# Minibinder design against YdeQ

The target was YdeQ, a quinone NAD(P)H dehydrogenase from Levilactobacillus.

Target sequence: MTNTVIVYAHPQETSLNHAILLAVENQLIQEGISFNVLDLYADHFNGQYTAAEYHLYRQGKTLDPLVKSYETQLRHCERLIFICPIWWNDVPAIVKGFVDVVFKRNLFYFAGKRGIRGNMPQLKSVQVLTTSTSPTWYLKLFCGDAIRKVFLNGTFKQLGIKTRSWQNFGGVTVKTASQCRHYLAKVQHEF

Starting binder: KSRLRRAFRRYLAMARRARRRLREVERRSGSDGSSSTKNKIKRLKRIVSRLQLKAIEIHVLMRQQ

Modelled complex:
């Protein structure tokens, strides 16, 4: 049974997001914590509903074997981590698509008169680790704070996940090697 | 810069191989909890850590163009 699932999304192998992934993986390995990585770009994940998939989602079913594999890996995890860049003040489209098609009705939540009720009793926390060209304060004050307010405190709160956090490494185009080294060490120590 | 990219990929490949071996040894330790097996797991974890930290350092160097 896998403790931690990491949803990783960046199209370039040499990205800072990949370095962040390696830092997180290294700490999980040292602590003996089991984990899987869902590498959305490497898996060629398609987060668009077809009409056929849309007809199935209310039953918690899918015709896409990759979506089925992702659902299986998420079913009993205790911790979910997203690692991606911020594009246009939010998560990339591929990450939004992951949430759209993976968290299906009657599999990961139930819907009724009283609203949405999560069906992930083992999932204790969701963490989002992002990078951005904009400074973090600018994203929070002038760009809507979308990851905290919508992605975490909207969607994952509705799914019943109580511990939710966002950490951003902003201004990455002007960071020095020393600043990147320091941040990556900090990330590793937090896991 | 192309030298750094090749080195990065090389260390990633070595880390993936070491991680596969670690997973194999851990799978077997579910049926054998000897101290010899525990020491092998500890050594493999150190090897993976060193390889992944080297890949991280190469990534940092690539950013300094």
């Amino acid at each position: 049974m896998t403790n931690t699932v990491i949803v990783y999304a960046h199209p370039q192998e040499t990205s800072l997001n990949h370095a962040i992934l390696l830092a997180v993986e290294n700490q999980l390995i040292q602590e003996g914590i089991s984990f899987n990585v869902l590498d959305l770009y490497a898996d060629h994940f398609n987060g668009q509903y077809t009409a056929a998939e849309y007809h199935l989602y209310r039953q918690g079913k899918t015709l896409d074997p990759l979506v089925k594999s992702y659902e299986t890996q998420l079913r009993h995890c205790e911790r979910l981590i997203f690692i991606c860049p911020i594009w246009w003040n939010d998560v990339p489209a591929i990450v939004k698509g992951f949430v759209d098609v993976v968290f299906k009705r009657n599999l990961f939540y139930f819907a009724g008169k009283r609203g949405i009720r999560g069906n992930m009793p083992q999932l204790k926390s969701v963490q989002v680790l992002t990078t951005s060209t904009s400074p973090t304060w600018y994203l929070k004050l002038f760009c809507g704070d979308a990851i905290r307010k919508v992605f975490l405190n909207g969607t994952f709160k509705q799914l019943g996940i109580k511990t939710r956090s966002w950490q951003n490494f902003g201004g990455v185009t002007v960071k020095t090697a020393s600043q990147c080294r320091h941040y990556l060490a900090k990330v590793q120590h937090e896991f | 810069k192309s030298r750094l990219r090749r080195a990065f990929r090389r260390y990633l490949a070595m880390a993936r191989r070491a991680r596969r071996r670690l997973r194999e040894v851990e799978r077997r330790s579910g049926s054998d909890g000897s101290s010899s097996t525990k020491n092998k797991i500890k050594r493999l974890k150190r090897i993976v850590s060193r390889l992944q930290l080297k890949a991280i350092e190469i990534h940092v160097l690539m950013r300094q163009q």

Every structure and outcome here was computed, and none was measured.

## Helix 2 and the faces around target Leu22 and Arg181

Trial 1 swapped in lysine in place of Arg19, aspartate in place of Gln52, methionine in place of Ala55 and glutamine in place of Glu57, and the binder ended up weaker in the prediction. Asp52 lost a hydrogen bond to the backbone of target Leu22 and brought a negative charge near target Glu25, while Gln57 gave up a salt bridge to target Arg181. Lys19 still paired with that glutamate but left target Ile29 and Phe35. These costs probably outweighed Met55's closer packing against target Leu22.

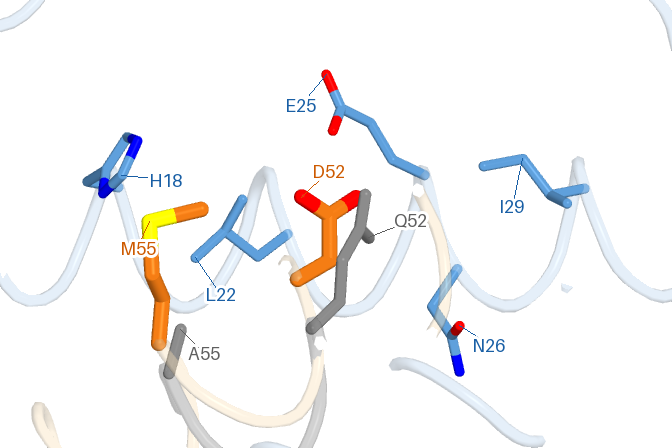
Asp52 and Met55 near target Leu22 and Glu25, with old side chains gray, new ones orange and target residues blue. These views use one predicted model apiece and draw its polar contacts as dashes; the text counts only contacts that most of the models share.

Trial 2 introduced asparagine in place of Arg9, tyrosine in place of Val60, glutamine in place of Met62 and isoleucine in place of Gln64 into the template, still the starting binder, and produced a large loss in predicted binding. The variant could not be placed reliably, so its contacts were unknown. The original residues had supplied a salt bridge to target Glu13 and packing against target Thr14, Ala177 and Arg181.

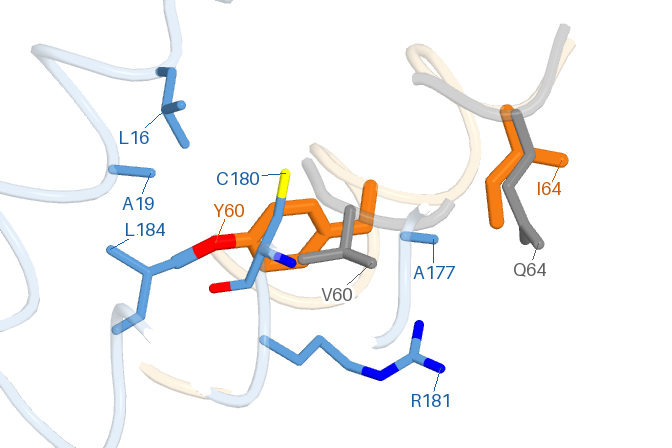
Tyr60 and Ile64 with target Ala177, Cys180 and Arg181.

Given valine in place of Lys45 and glycine in place of Ala55 in trial 3, the binder was expected to bind far worse. Again no trustworthy pose emerged. Lys45 had rested on target Ile29 and made a backbone hydrogen bond with target Gln30, whereas Ala55 only grazed the target. Valine and glycine are poorer helix formers than the residues they replaced, so helix 2 itself may have suffered.

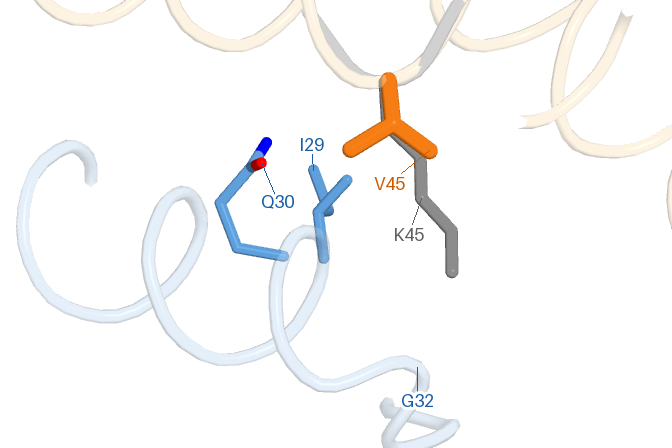
Val45 overlaid on the template's pose, near target Ile29 and Gln30.

Trial 4 swapped in arginine in place of the binder's Leu22, serine in place of Arg46, glutamate in place of Gln52 and asparagine in place of Glu57, leaving a much weaker predicted binder. Its position on the target was uncertain. The first two residues had contributed little contact, but the other mutations plausibly repeated the problems of trial 1: an acid near target Glu25 and no countercharge for target Arg181.

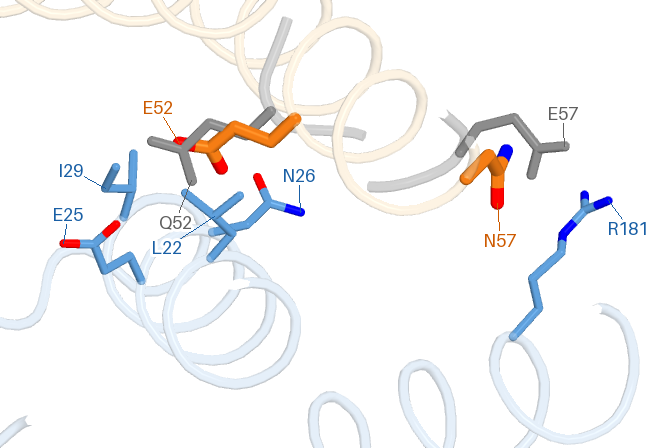
Glu52 and Asn57 with target Leu22, Glu25 and Arg181.

In trial 5, tryptophan in place of Glu57 and phenylalanine in place of Val60 produced a loss in computed binding. Phe60 extended the valine's packing to target Leu16, Cys180 and Leu184, but Trp57 found no lasting partner. The extra hydrophobic contact apparently did not repay the lost salt bridge to target Arg181, though the ring may have carried its own cost.

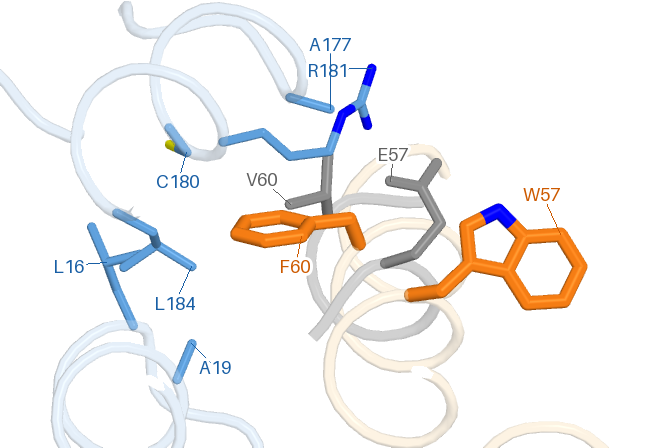
Phe60 and Trp57 near target Leu16, Cys180, Arg181 and Leu184.

With tyrosine in place of Arg5, histidine in place of Arg19, valine in place of Ile56 and glutamine in place of Leu61, the trial 6 binder was predicted to bind about as before. Tyr5 added a hydrogen bond to target Glu13. His19 dropped the salt bridge to target Glu25, the shorter Val56 no longer reached target Ala23 and Leu184, and position 61 stayed off the interface. Gains and losses may have cancelled, and the template was kept.

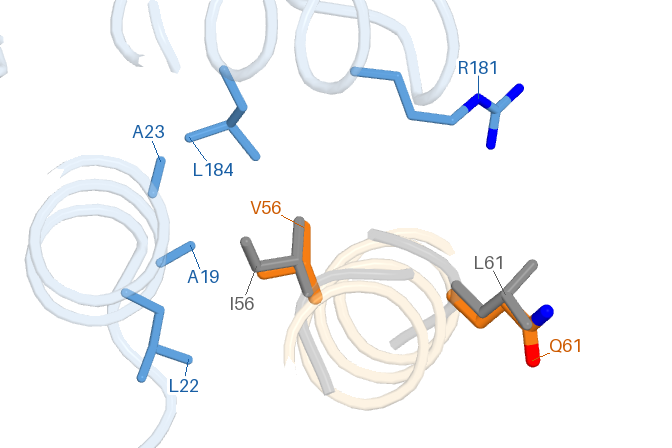
Val56 and Gln61 with target Leu22, Ala23 and Leu184.

## The target's Glu13 loop and the neighboring helix

Trial 7 swapped in tyrosine in place of Phe8 and tryptophan in place of His59, and the modelled binder came out far stronger. Tyr8 still packed on target Thr14 and now hydrogen bonded to target His18 and the Glu13 backbone, as its added hydroxyl allowed. Trp59 kept the histidine's contacts, added a bond to the backbone of target Ser15 and reached target Cys180 and Leu184. Both rings thus combined packing with polar anchoring, although their shares of the gain were not separated. This variant became the template.

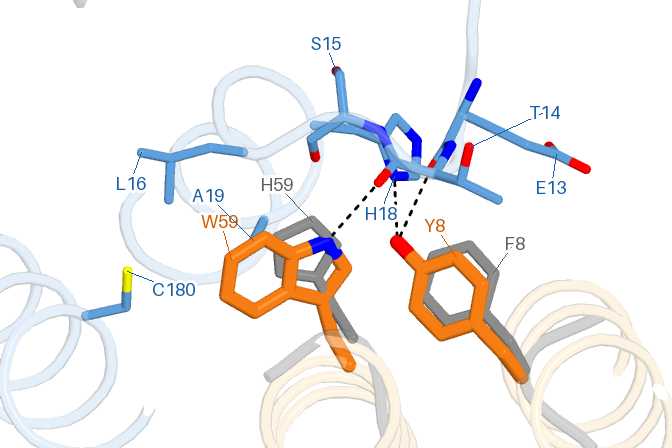
Trp59 and Tyr8 among target Glu13, Thr14, Ser15, His18 and Cys180.

Introduced into this template in trial 8, leucine in place of Lys45, arginine in place of Ser49, methionine in place of Gln52 and phenylalanine in place of Glu57 lowered predicted binding. Leu45 stayed on target Ile29, and Arg49 traded hydrogen bonds with target Asn26 for one with target Gln30. Met52 packed nearby but could not reproduce the glutamine's bonds to target Glu25 and Asn26, and Phe57 abandoned target Arg181. The lost polar pairings were a likely cause.

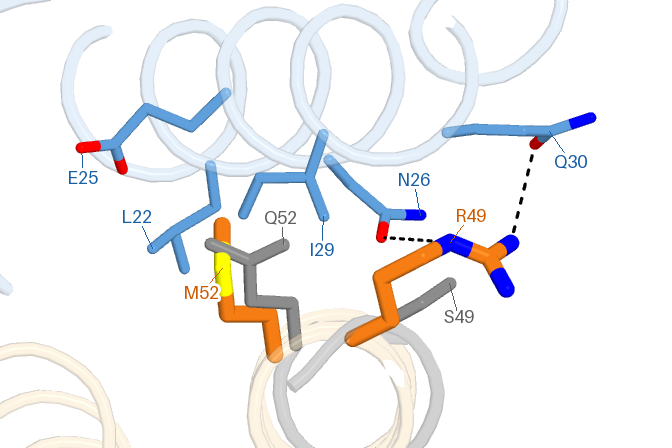
Met52 and Arg49 beside target Glu25, Asn26, Ile29 and Gln30.

Given threonine in place of Tyr8 and serine in place of Val60 in trial 9, the binder was expected to bind much worse. Thr8 touched only target Thr14 and made neither of the tyrosine's hydrogen bonds, while Ser60 lost target Ala177. Both side chains seemed too small for their sites.

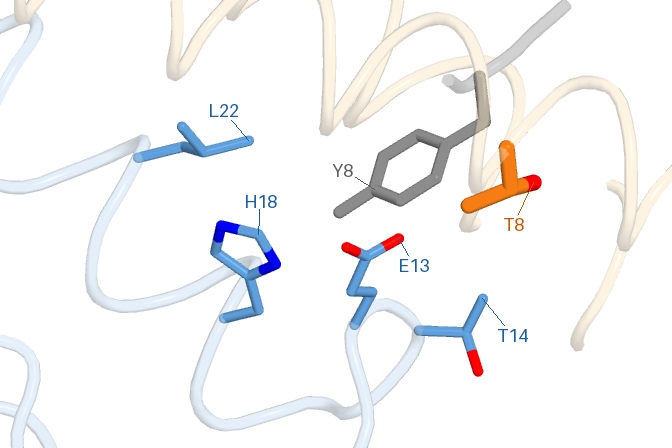
Thr8 with target Glu13, Thr14 and His18.

Trial 10 swapped in histidine in place of Arg16 and leucine in place of Arg23, and predicted binding ended up much like the template's, which was retained. A salt bridge to target Glu13 and a hydrogen bond to target Asn36 both vanished without replacement. They evidently added little, perhaps because water competes well for such surface pairings.

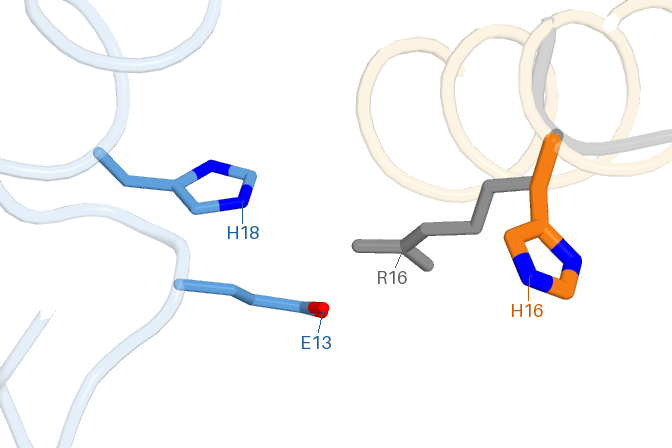
His16 near target Glu13 and His18.

In trial 11, alanine in place of Tyr8 and asparagine in place of Glu57 produced a steep fall in computed binding. Ala8 lost all the ring's contacts around target Glu13, Thr14 and His18, and neutral Asn57 merely brushed target Arg181. As in trial 9, shrinking position 8 accompanied a large loss, though again not on its own.

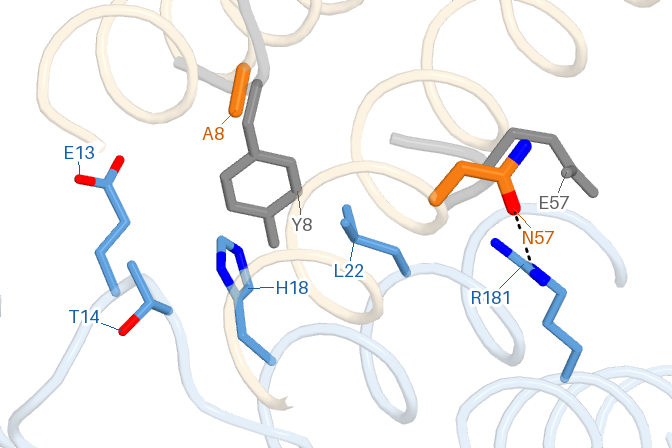
Ala8 and Asn57 with target Glu13, His18 and Arg181.

With glutamate in place of Lys45 and arginine in place of Trp59, the trial 12 binder was predicted to bind far worse. Glu45 still lay against target Ile29. Arg59 kept the bond to the backbone of target Thr14 but lost the one to target Ser15, along with packing on target Cys180 and Leu184. A flexible, charged chain was probably a poor substitute for a broad ring in this largely nonpolar site.

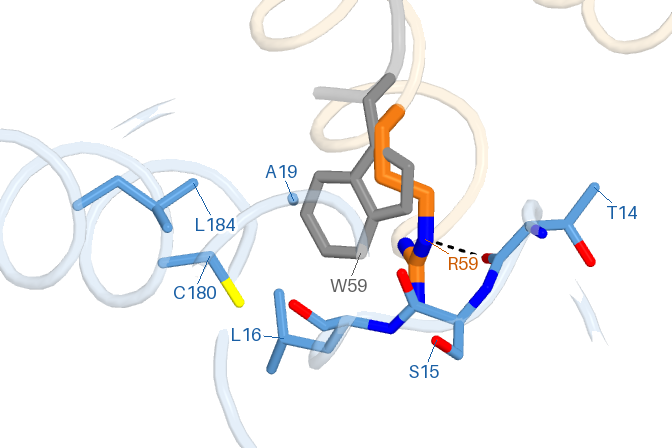
Arg59 among target Thr14, Ser15, Cys180 and Leu184.

## Contacts near target Asn26, Phe35 and Cys180

Trial 13 swapped in glutamate in place of Arg9, leucine in place of Lys45, glycine in place of Ser49 and alanine in place of Arg63, giving a weaker predicted binder. Glu9 could not pair with the like-charged target Glu13, and Gly49 kept only its backbone bond with target Asn26. Ala63 lost hydrogen bonds to the backbone of target Val172 and Lys175, while Leu45 remained on target Ile29. No single loss could be blamed.

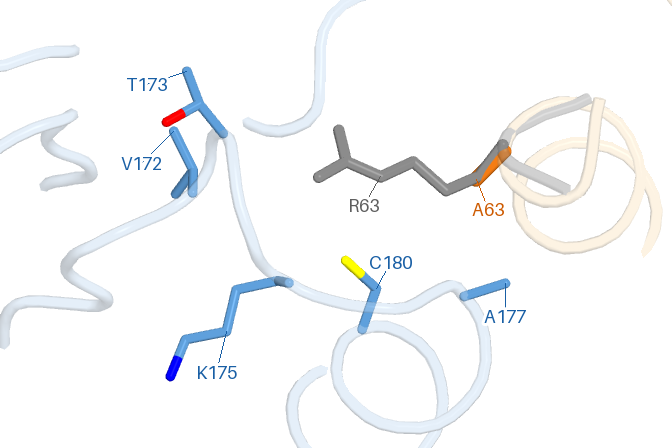
Ala63 near target Val172, Lys175 and Ala177.

In trial 14, arginine in place of Leu12, tyrosine in place of both Gln52 and Ile56, and histidine in place of Trp59 produced a large drop in modelled binding. The binder docked differently. Tyr52 moved from target Glu25 and Asn26 to the Glu13 loop, and Tyr56 took over part of the tryptophan's site, leaving His59 without stable contact. Arg12 lost the leucine's packing on target His18 and Leu22. The two rings may have been too bulky for the original arrangement.

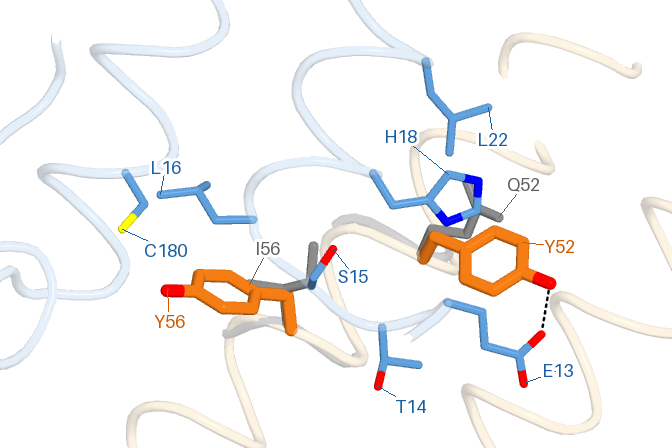
Tyr52 and Tyr56 near target Glu13, Leu16 and Leu22, with the old binder superposed on the variant's pose.

Given methionine in place of Arg19 and glutamine in place of Arg63 in trial 15, the binder was expected to bind about as well as the template, which stayed. Met19 shifted from target Phe35 to Ile29, and binder Arg23 picked up the bond to the Phe35 backbone. Gln63 lost the bonds to target Val172 and Lys175, suggesting that they were dispensable and did not alone explain trial 13.

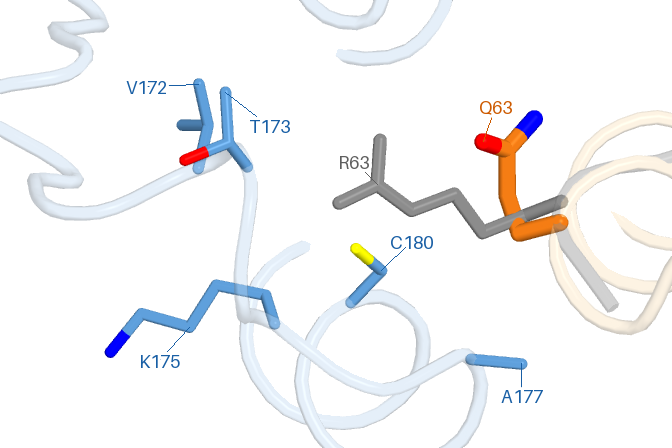
Gln63 with target Val172, Lys175 and Ala177.

Trial 16 swapped in leucine in place of Arg19, glutamine in place of Arg23, isoleucine in place of Ser49 and leucine in place of Val60, and the binder ended up stronger in the prediction. Leu19 packed on target Phe35, while Gln23 took over the hydrogen bond to that residue's backbone. Ile49 exchanged bonds with target Asn26 for packing on it and on target Ile29. Leu60 added target Cys180 to the valine's contacts. Better hydrophobic coverage was a plausible explanation, and all four mutations entered the template.

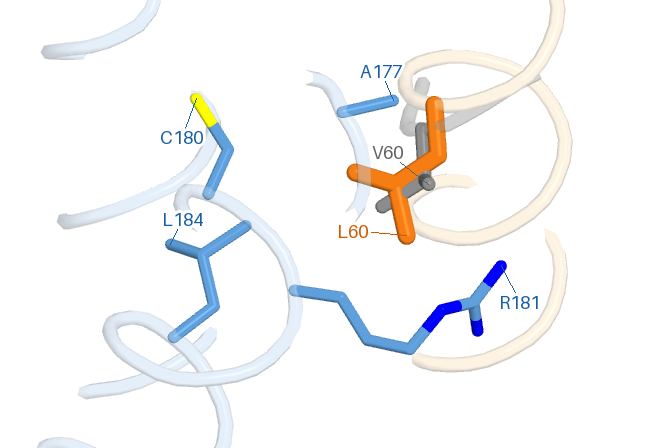
Leu60 against target Ala177, Cys180 and Arg181.

Introduced into that template in trial 17, tryptophan in place of Tyr8, phenylalanine in place of Leu53, methionine in place of Ala55 and tyrosine in place of Ile56 sharply reduced predicted binding. Trp8 lost the hydrogen bond to target His18. Tyr56 left target Leu22 for Leu16 and Cys180, possibly crowding binder Trp59. Phe53 gained packing on target Arg181 and Leu184, and Met55 on target Leu22, but the added bulk overall appeared to spoil the fit.

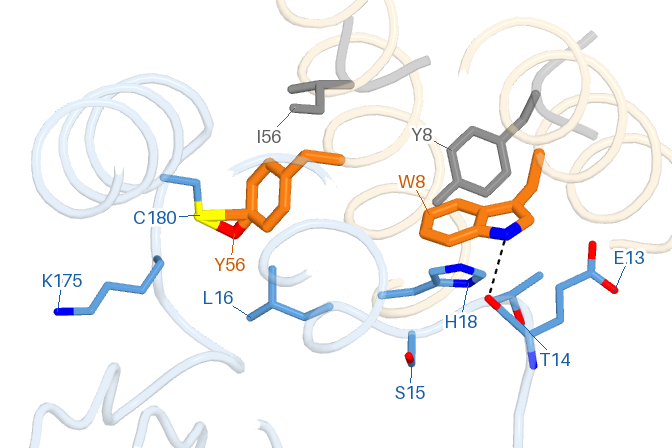
Trp8 and Tyr56 with target Glu13, Leu16, His18 and Cys180.

With leucine in place of Lys45, lysine in place of Glu57, and methionine in place of both Leu60 and Gln64, the trial 18 binder was predicted to bind far worse. Lys57 replaced the partner of target Arg181 with a like charge and made no steady contact. Met60 lost target Ala177 and Cys180, and Met64 only skimmed the former, so this end of helix 2 probably loosened. Leu45 kept its contact with target Ile29.

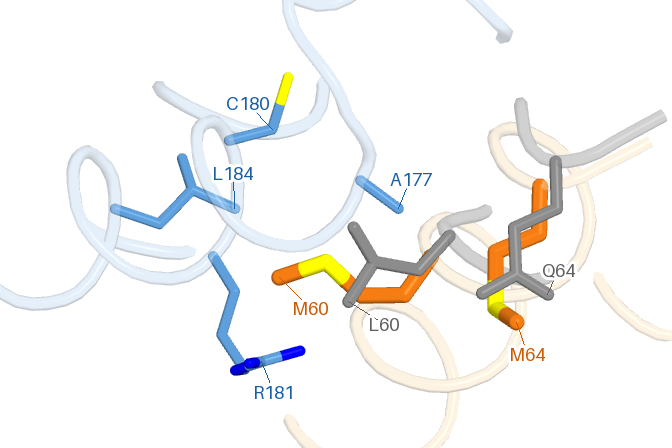
Met60 and Met64 near target Ala177, Cys180 and Arg181.

## What YdeQ wanted from a binder

The best design came from trial 16 and carried Tyr8, Leu19, Gln23, Ile49, Trp59 and Leu60. Its interface was modelled with confidence, and its predicted binding far exceeded that of the starting binder.

Final sequence: KSRLRRAYRRYLAMARRALRRLQEVERRSGSDGSSSTKNKIKRLKRIVIRLQLKAIEIWLLMRQQ

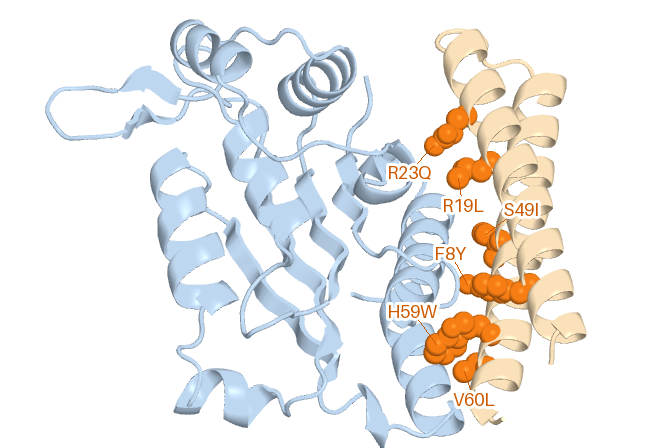
The final complex, with the target pale blue, the binder pale orange and mutated side chains as orange spheres.

The predictions favored two aromatic anchors that also hydrogen bond: tyrosine at binder position 8, facing target Glu13 and His18, and tryptophan at 59, spanning the target's Thr14 loop and its Cys180 and Leu184. Around these they favored medium aliphatic side chains, with Leu12 and Ile56 on target Leu22, Leu19 on target Phe35, Ile49 on target Ile29 and Leu60 on target Ala177 and Cys180.

They also favored keeping binder Gln52 as a neutral partner for target Glu25 and Asn26, and binder Glu57 opposite target Arg181. Every variant that changed either fared worse, though always alongside other mutations. The same held for binder Lys45 and Ala55, where the contacts offered little explanation. The binder's arginines at 16, 19, 23 and 63 appeared replaceable.

The changes to avoid, on these predictions, were small side chains at 8, loss of the tryptophan at 59, an acid at 52, a neutral or positive residue at 57, and bulky rings at 56 or 60.